# Fitting a nanobody to an alpha-macroglobulin-like TED domain

How can one binder satisfy a surface where exposed aromatic rings lie among charged side chains and polar loops? The rings favor nonpolar cover, while their neighbors need hydrogen-bond partners if they are to give up water. This is the problem posed by a site on a tetrapod alpha-macroglobulin-like TED domain-containing protein.

Target sequence: MMGAALQNIDRLLAMPHGCGEQNMVRFAPNIYIQQYLEKSGQLTPEIRDKAQGFLKSGYQRELKYKHDDGSYSAFGKSDATGNTWLTAFVVKCFGQARPYIFIDQQHIEDALKWLQQHQMESGCFQSVGKLLNNALQV

Starting nanobody: QVQLVESGGGLVQPGGSLRLSCVDSRSFSGAIISNWYRQAPGKERELVAALSPDGETQYADSVKGRFTISRDNAKNTVYLQMRDLKPEDTAVYYCNLIDVERFRESPWGQGTQVTVSS

Predicted complex (target, then binder):
């Protein structure tokens, strides 16, 4: 018997919102819950459409936090500079979302270019490199 | 039962200082996003300060230079140091803690009231 929690797991899908970081943390479960339900044979067209709708909305919302140089930050362009942690997290999440929604690849490429330049300028590769490795895994 | 608890608010005169604290009884391990929000009567909750897991901080324009967010990992506590307070800073202040690896956001607490009046 499937547990009641599994029958209601689609209620964990949520519209992403909030600042740049909060939006992305709320964006990601819409991917992972969909993957889980696919593997368990429980993904219905209704749940898929709901998850993809939330992903589309979260993607468009996160672009509001994008800087001209390709980075992202909590308040967007009102921040003086992009945020390294968030920019890496966006790359990870947008990459993982590509099978489910349209993602303009230019956004991912812009962010990766910025991270590479920022990583070289700072001389601190360990924390950014670990985040990028995790973000690019499938 | 686990609840995020904000404290440190109060009544102060313009130009005064307060330090807000935020404690979650749950232990978060790993990457934590820490935020402070505020909500004035009749307004929507707005982000005031953000602290990324790698220590980067970002602030709303209205508080830059006056507020500082910080985290003491040993105490599992997030702080908002507020200086040069203005009547416009009057609001209920809420913190928000997010465990990134678990995608788990703390529920909103009761908040702590900050009132700045002459």
């Amino acid at each position: 018997m499937m547990g009641a929690a599994l029958q209601n797991i689609d209620r964990l899908l949520a519209m992403p919102h909030g600042c740049g970081e909060q939006n992305m943390v709320r964006f990601a479960p819409n991917i992972y819950i969909q993957q889980y339900l696919e593997k368990s044979g429980q993904l219905t067209p209704e749940i898929r459409d709901k998850a993809q709708g939330f992903l589309k909305s979260g993607y468009q919302r996160e672009l509001k936090y994008k800087h001209d140089d390709g980075s992202y930050s909590a308040f967007g362009k009102s921040d003086a500079t992009g945020n390294t942690w968030l920019t890496a997290f966006v790359v990870k999440c947008f990459g993982q979302a590509r099978p489910y929604i349209f993602i303009d690849q230019q956004h991912i490429e812009d962010a990766l270019k910025w991270l590479q330049q920022h990583q070289m300028e700072s001389g601190c590769f360990q924390s950014v490199g670990k985040l990028l490795n995790n973000a690019l895994q499938v | 039962q686990v609840q995020l608890v904000e404290s440190g608010g109060g009544l102060v005169q313009p130009g005064g200082s307060l330090r807000l604290s935020c404690v979650d009884s749950r232990s978060f391990s790993g990457a934590i996003i820490s935020n402070w929000y505020r909500q004035a009567p009749g307004k929507e909750r707005e982000l005031v300060a953000a602290l990324s897991p790698d220590g980067e901080t970002q602030y709303a324009d209205s508080v830059k230079g006056r507020f500082t967010i910080s985290r003491d990992n040993a105490k599992n506590t997030v702080y908002l140091q507020m200086r040069d307070l203005k009547p416009e800073d009057t609001a209920v202040y809420y913190c928000n803690l997010i465990d990134v690896e678990r995608f788990r956001e703390s529920p909103w607490g009761q908040g702590t009231q900050v009132t700045v009046s002459s």

Residues are numbered sequentially along each chain, not by an antibody scheme. All structures and binding changes here are computed predictions, not measurements. Each trial modifies the reference, the best design so far, and is compared with it.

## S52→R/Q58→E

Q: In which direction does S52→R/Q58→E shift affinity for the target?

A: Sharply downward, by prediction, so the starting design stays the reference. In the binder's CDR2, S52 hydrogen-bonds to target E21 and N83, while Q58 lies along the target's S73–F75 loop and bonds to the backbone of A74 and T81. The variant cannot be placed reliably. Arginine may be too long for serine's niche, but the two substitutions are not separated.

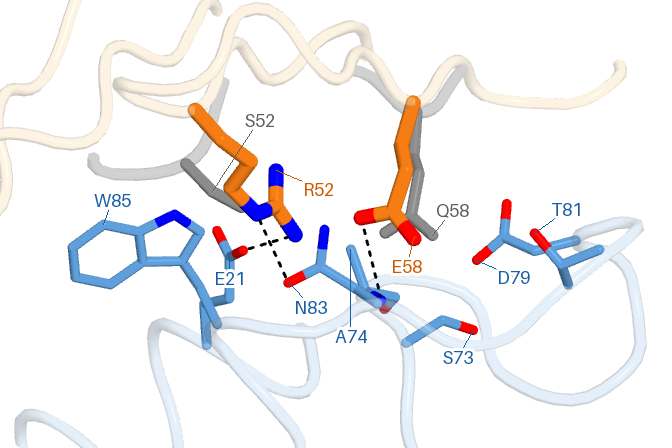
Q58→E/S52→R near target E21, A74, D79 and N83, with old side chains gray, new ones orange and target residues blue. Throughout, dashed lines are the polar contacts of just the one model drawn; some don't hold up in repeat predictions, and the text doesn't count them.

## I33→V/I98→L

Q: What would you expect I33→V/I98→L to do to binding strength, if anything?

A: Probably strengthen it, and this variant becomes the reference. Binder position 33 in CDR1 still rests against target E21 and W85, and position 98 in CDR3 against target Q22 and V25. Unchanged partners leave the gain unexplained, though reshaped nonpolar side chains might fit more comfortably.

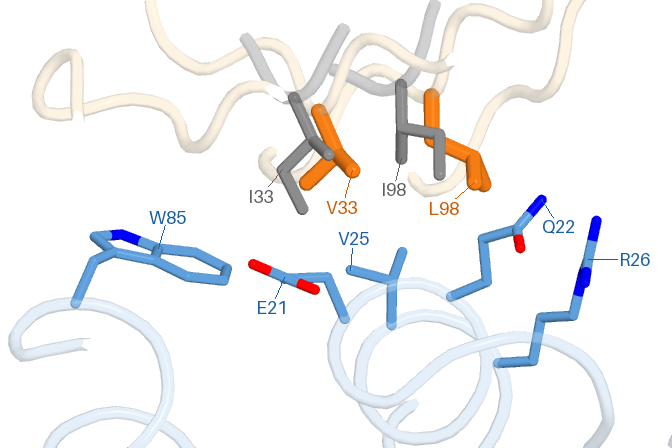
I33→V/I98→L beside target E21, Q22, V25 and W85.

## S52→E/Y59→E

Q: Is S52→E/Y59→E likely to make the binder stickier?

A: No, likely far less sticky, and both are dropped. Binder position 52 loses its hydrogen bonds to target E21 and N83 and brings a negative charge near E21, suggesting repulsion. Binder position 59 only grazes target F75 and D79, before and after. Binder E56 gains a bond to target N83 but loses one to the T84 backbone.

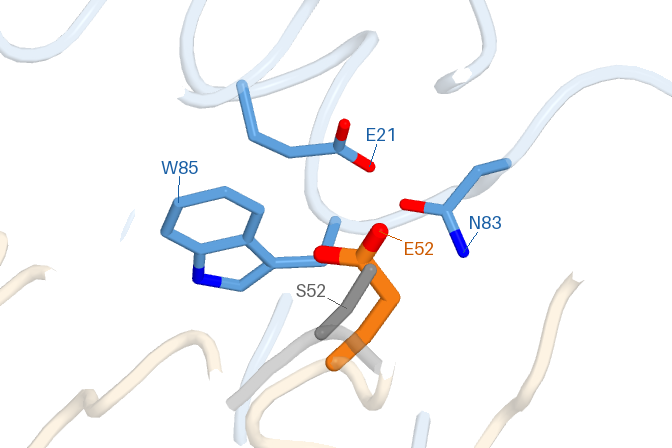
S52→E with target E21, N83 and W85.

## N35→S/S52→Q/E56→D

Q: Which way does N35→S/S52→Q/E56→D move affinity?

A: Predicted affinity falls steeply, and the reference stands. Binder N35 only brushes target C19 and Q22, whereas S52 bonds to target E21 and N83, and E56 to the backbone of target T84 and W85. No dependable complex emerges. Lengthening one CDR2 side chain while shortening another may misalign those bonds.

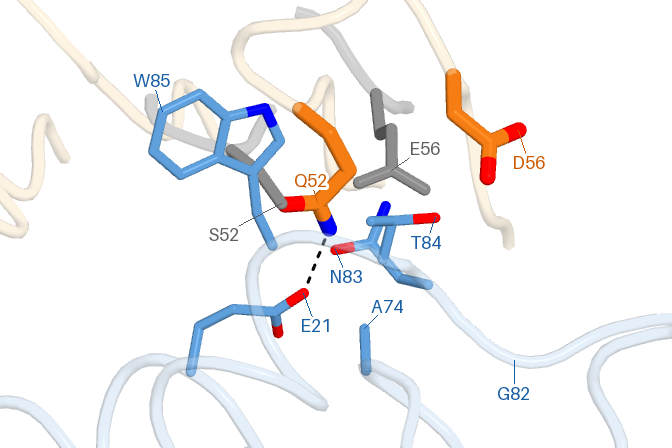
E56→D/S52→Q amid target E21, N83, T84 and W85.

## P53→M/V100→W/F103→L

Q: What should P53→M/V100→W/F103→L do to the strength of binding?

A: Probably weaken it greatly, so none is kept. In the reference, binder P53 and V100 flank target W85, V100 also meets target F89, and binder F103 covers target A28, P29 and Y32. The variant's position is uncertain. Larger residues could crowd W85, and leucine lacks phenylalanine's broad face.

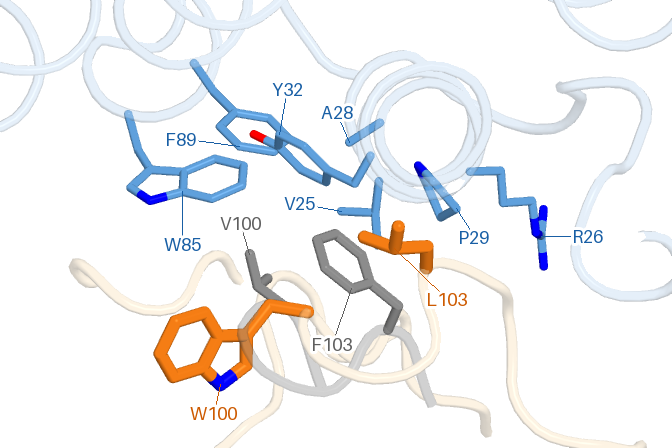
V100→W/F103→L, laid onto the earlier design's pose, near target P29, Y32, W85 and F89.

## A50→V/E56→L

Q: Is A50→V/E56→L likely to tighten the binder's grip?

A: No, the grip is predicted to loosen, and the reference is unchanged. In CDR2, V50 contacts target A74 and F75, where alanine only skims A74. However, leucine cannot make binder E56's hydrogen bonds to the target's T84 and W85 backbone, and binder N96 loses its bond to target Q22. The added nonpolar contact apparently does not compensate.

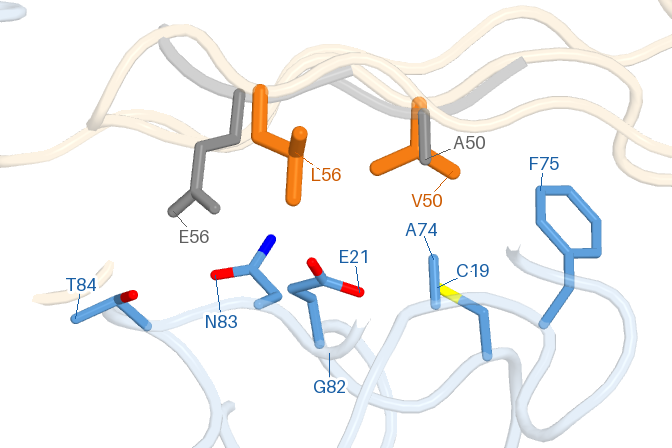
E56→L/A50→V with target A74, F75, N83 and T84.

## V100→A/R102→L

Q: In which direction does V100→A/R102→L shift affinity?

A: Upward; affinity likely rises, and both substitutions enter the reference. Binder A100 keeps target W85 and trades F89 for V25, which binder F103 now also reaches. A smaller side chain may let CDR3 settle against that helix. Binder position 102 has no persistent target contact either way, but its contribution cannot be excluded.

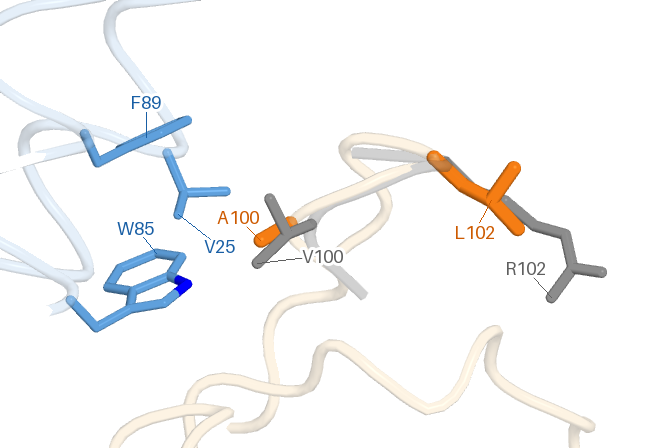
V100→A/R102→L with target V25, W85 and F89.

## P53→L/Q58→R/Y59→W

Q: What would you expect P53→L/Q58→R/Y59→W to do to binding?

A: Probably weaken it severely, and the set is discarded. Binder P53 leans on target W85, Q58 bonds to the backbone of target A74 and T81, and Y59 hardly meets the target. With no trustworthy model of the new complex, one can only suspect that added bulk or the loss of proline's rigidity disturbs CDR2.

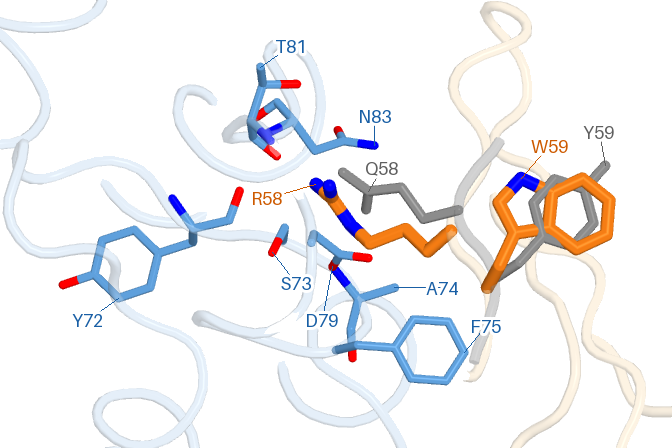
Q58→R/Y59→W, overlaid on the earlier design's pose, beside target A74, F75, D79 and T81.

## S52→D/F103→Y

Q: Is S52→D/F103→Y likely to make the binder stickier?

A: No, likely much less sticky, so neither is retained. Binder D52 keeps the bond to target N83 but loses the one to E21, a poor partner for another carboxylate. Binder Y103 gives up target V25, reaches F89, and adds hydrogen bonds to target Y32 and K92. Those new bonds do not rescue the pair, though the tyrosine need not be the cause.

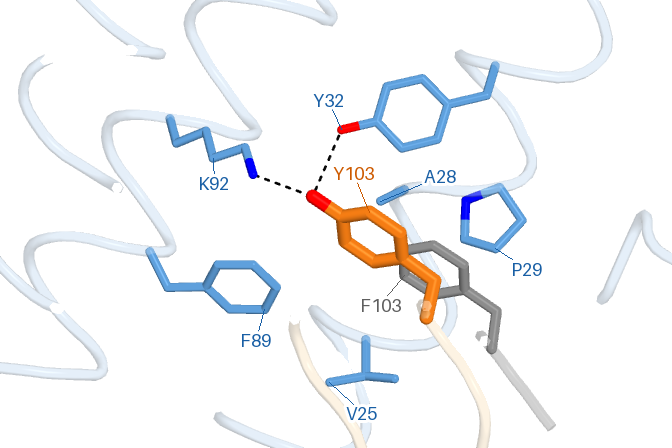
F103→Y among target V25, P29, Y32, F89 and K92.

## E56→S/N96→E

Q: Which way does E56→S/N96→E push affinity?

A: Far downward in the prediction, leaving the reference in place. In CDR3, E96 preserves asparagine's bond to target Q22 and adds a salt bridge to target R26. Binder S56 bonds to target N83 but no longer to the T84 and W85 backbone. Glutamate's reach at 56 may matter more than the new bridge, although burying a charge at 96 could also be costly.

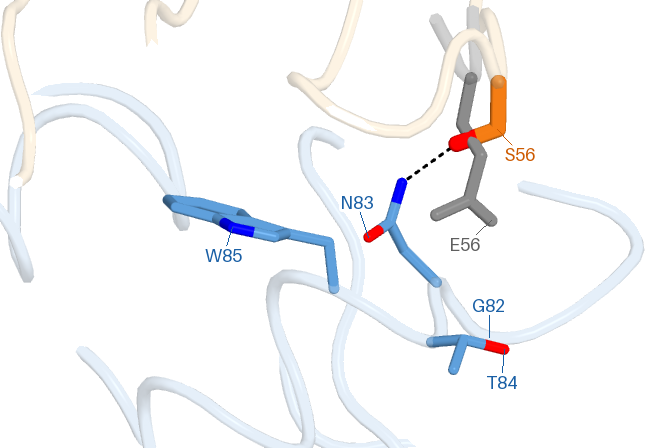
E56→S next to target N83, T84 and W85.

## P53→T/Y59→W/L98→V

Q: What is P53→T/Y59→W/L98→V expected to do to binding strength?

A: Probably reduce it greatly, and none carries forward. The substitutions replace the binder's proline against target W85, enlarge peripheral Y59, and shorten the leucine lying on target Q22 and V25. The resulting pose is unreliable. Valine may underfill that space, but P53 is again lost as well.

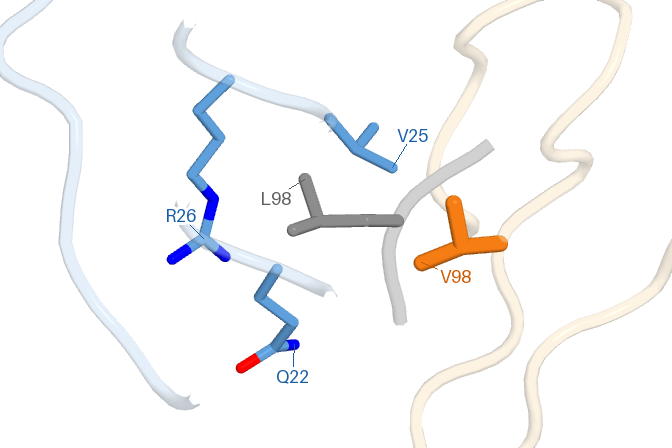
L98→V facing target Q22, V25 and R26.

## N96→T/F103→P/E105→N

Q: Is N96→T/F103→P/E105→N likely to make the binder hold more firmly?

A: No, the predicted hold is far weaker, and the reference stays. Binder T96 still bonds to target Q22, but P103 retains only P29 of the target's V25, A28, P29 and Y32 patch. Neutral N105 loses the salt bridge to target R26. CDR3 thus sheds both nonpolar cover and charge pairing, which plausibly explains the drop.

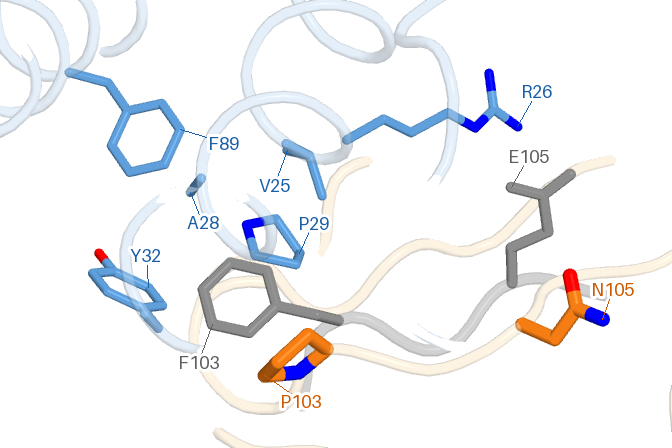
F103→P/E105→N with target V25, R26, P29 and Y32.

## P53→L/Q58→H

Q: In which direction does P53→L/Q58→H shift affinity?

A: Steeply downward; affinity likely drops, and both are set aside. Binder P53's contact with target W85 and Q58's bonds to the A74 and T81 backbone are at stake, and the variant finds no convincing placement. A histidine ring may fit poorly where a flexible chain lies, or CDR2 may depend on the proline.

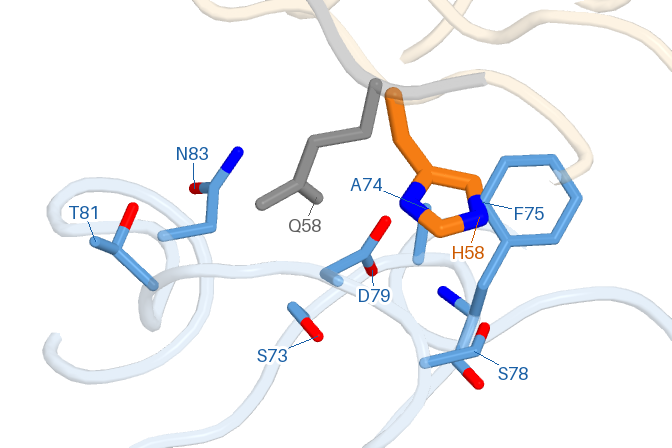
Q58→H, superimposed on the earlier design's pose, near target A74, F75, D79 and T81.

## G30→S/S34→A/Q58→E

Q: What would you expect G30→S/S34→A/Q58→E to do to binding, if anything?

A: Probably strengthen it, and all three join the reference. Binder E58 stays along the target's S73–F75 loop and exchanges the A74 and T81 backbone bonds for a bond to N83, despite sitting near negatively charged target E21 and D79. Binder positions 30 and 34 make no lasting target contact but might steady CDR1, so the credit cannot be assigned. Since E58 is tolerated here, R52 is the likelier cause of the first trial's loss.

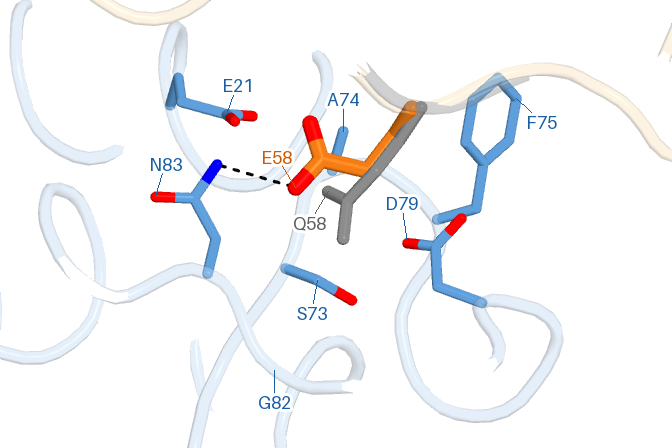
Q58→E among target E21, A74, F75, D79 and N83.

## S52→R/Y59→E/F103→Y

Q: Is S52→R/Y59→E/F103→Y likely to make the binder stickier?

A: No, likely far less sticky, and the reference holds. Binder S52 bonds to target E21 and N83, Y59 grazes target F75 and D79, and F103 covers target A28, P29 and Y32. The variant has no well-defined binding mode. Acidic, neutral and basic replacements of S52 all accompany large losses, suggesting a size limit, though none is tested alone.

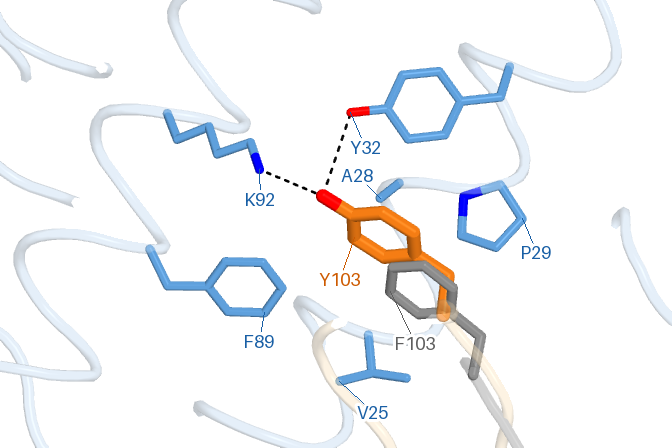
F103→Y beside target A28, P29, Y32 and K92.

## What this target wants from a binder

The best design carries G30→S/I33→V/S34→A/Q58→E/I98→L/V100→A/R102→L. It has a confidently modelled interface and is predicted to bind far better than the start.

Final sequence: QVQLVESGGGLVQPGGSLRLSCVDSRSFSSAIVANWYRQAPGKERELVAALSPDGETEYADSVKGRFTISRDNAKNTVYLQMRDLKPEDTAVYYCNLLDAELFRESPWGQGTQVTVSS

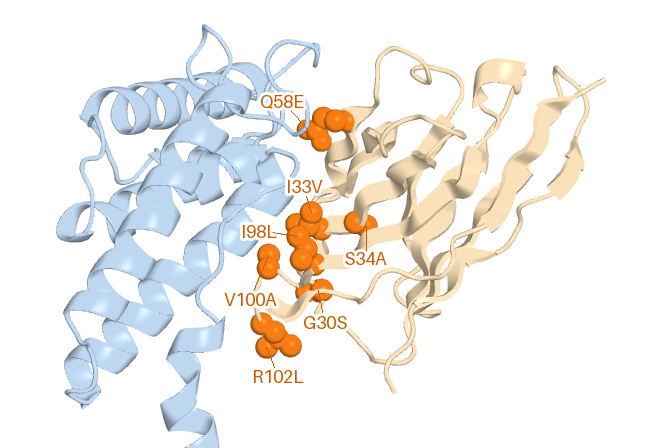
The final complex, with the target pale blue, the binder pale orange and side chains that differ from the start as orange spheres.

The predictions favor a precise polar fit in CDR2: small, neutral S52 for target E21 and N83, a full-length glutamate at 56 for the T84 and W85 backbone, and glutamate or glutamine at 58. They favor compact binder residues around target W85, namely V33, P53 and A100, with L98 against target V25 and F103 over A28, P29 and Y32. Binder N35, Y37 and N96 bond to target Q22, and acidic E105 pairs with target R26. Framework L47 and A60 cover target F75, though neither is varied.

The predictions disfavor enlarging S52, replacing P53, shortening E56 or making it nonpolar, and stripping away F103's ring together with E105's charge. Because substitutions come in groups, these preferences are inferences, and a new hydrogen bond or salt bridge is no guarantee of better predicted binding.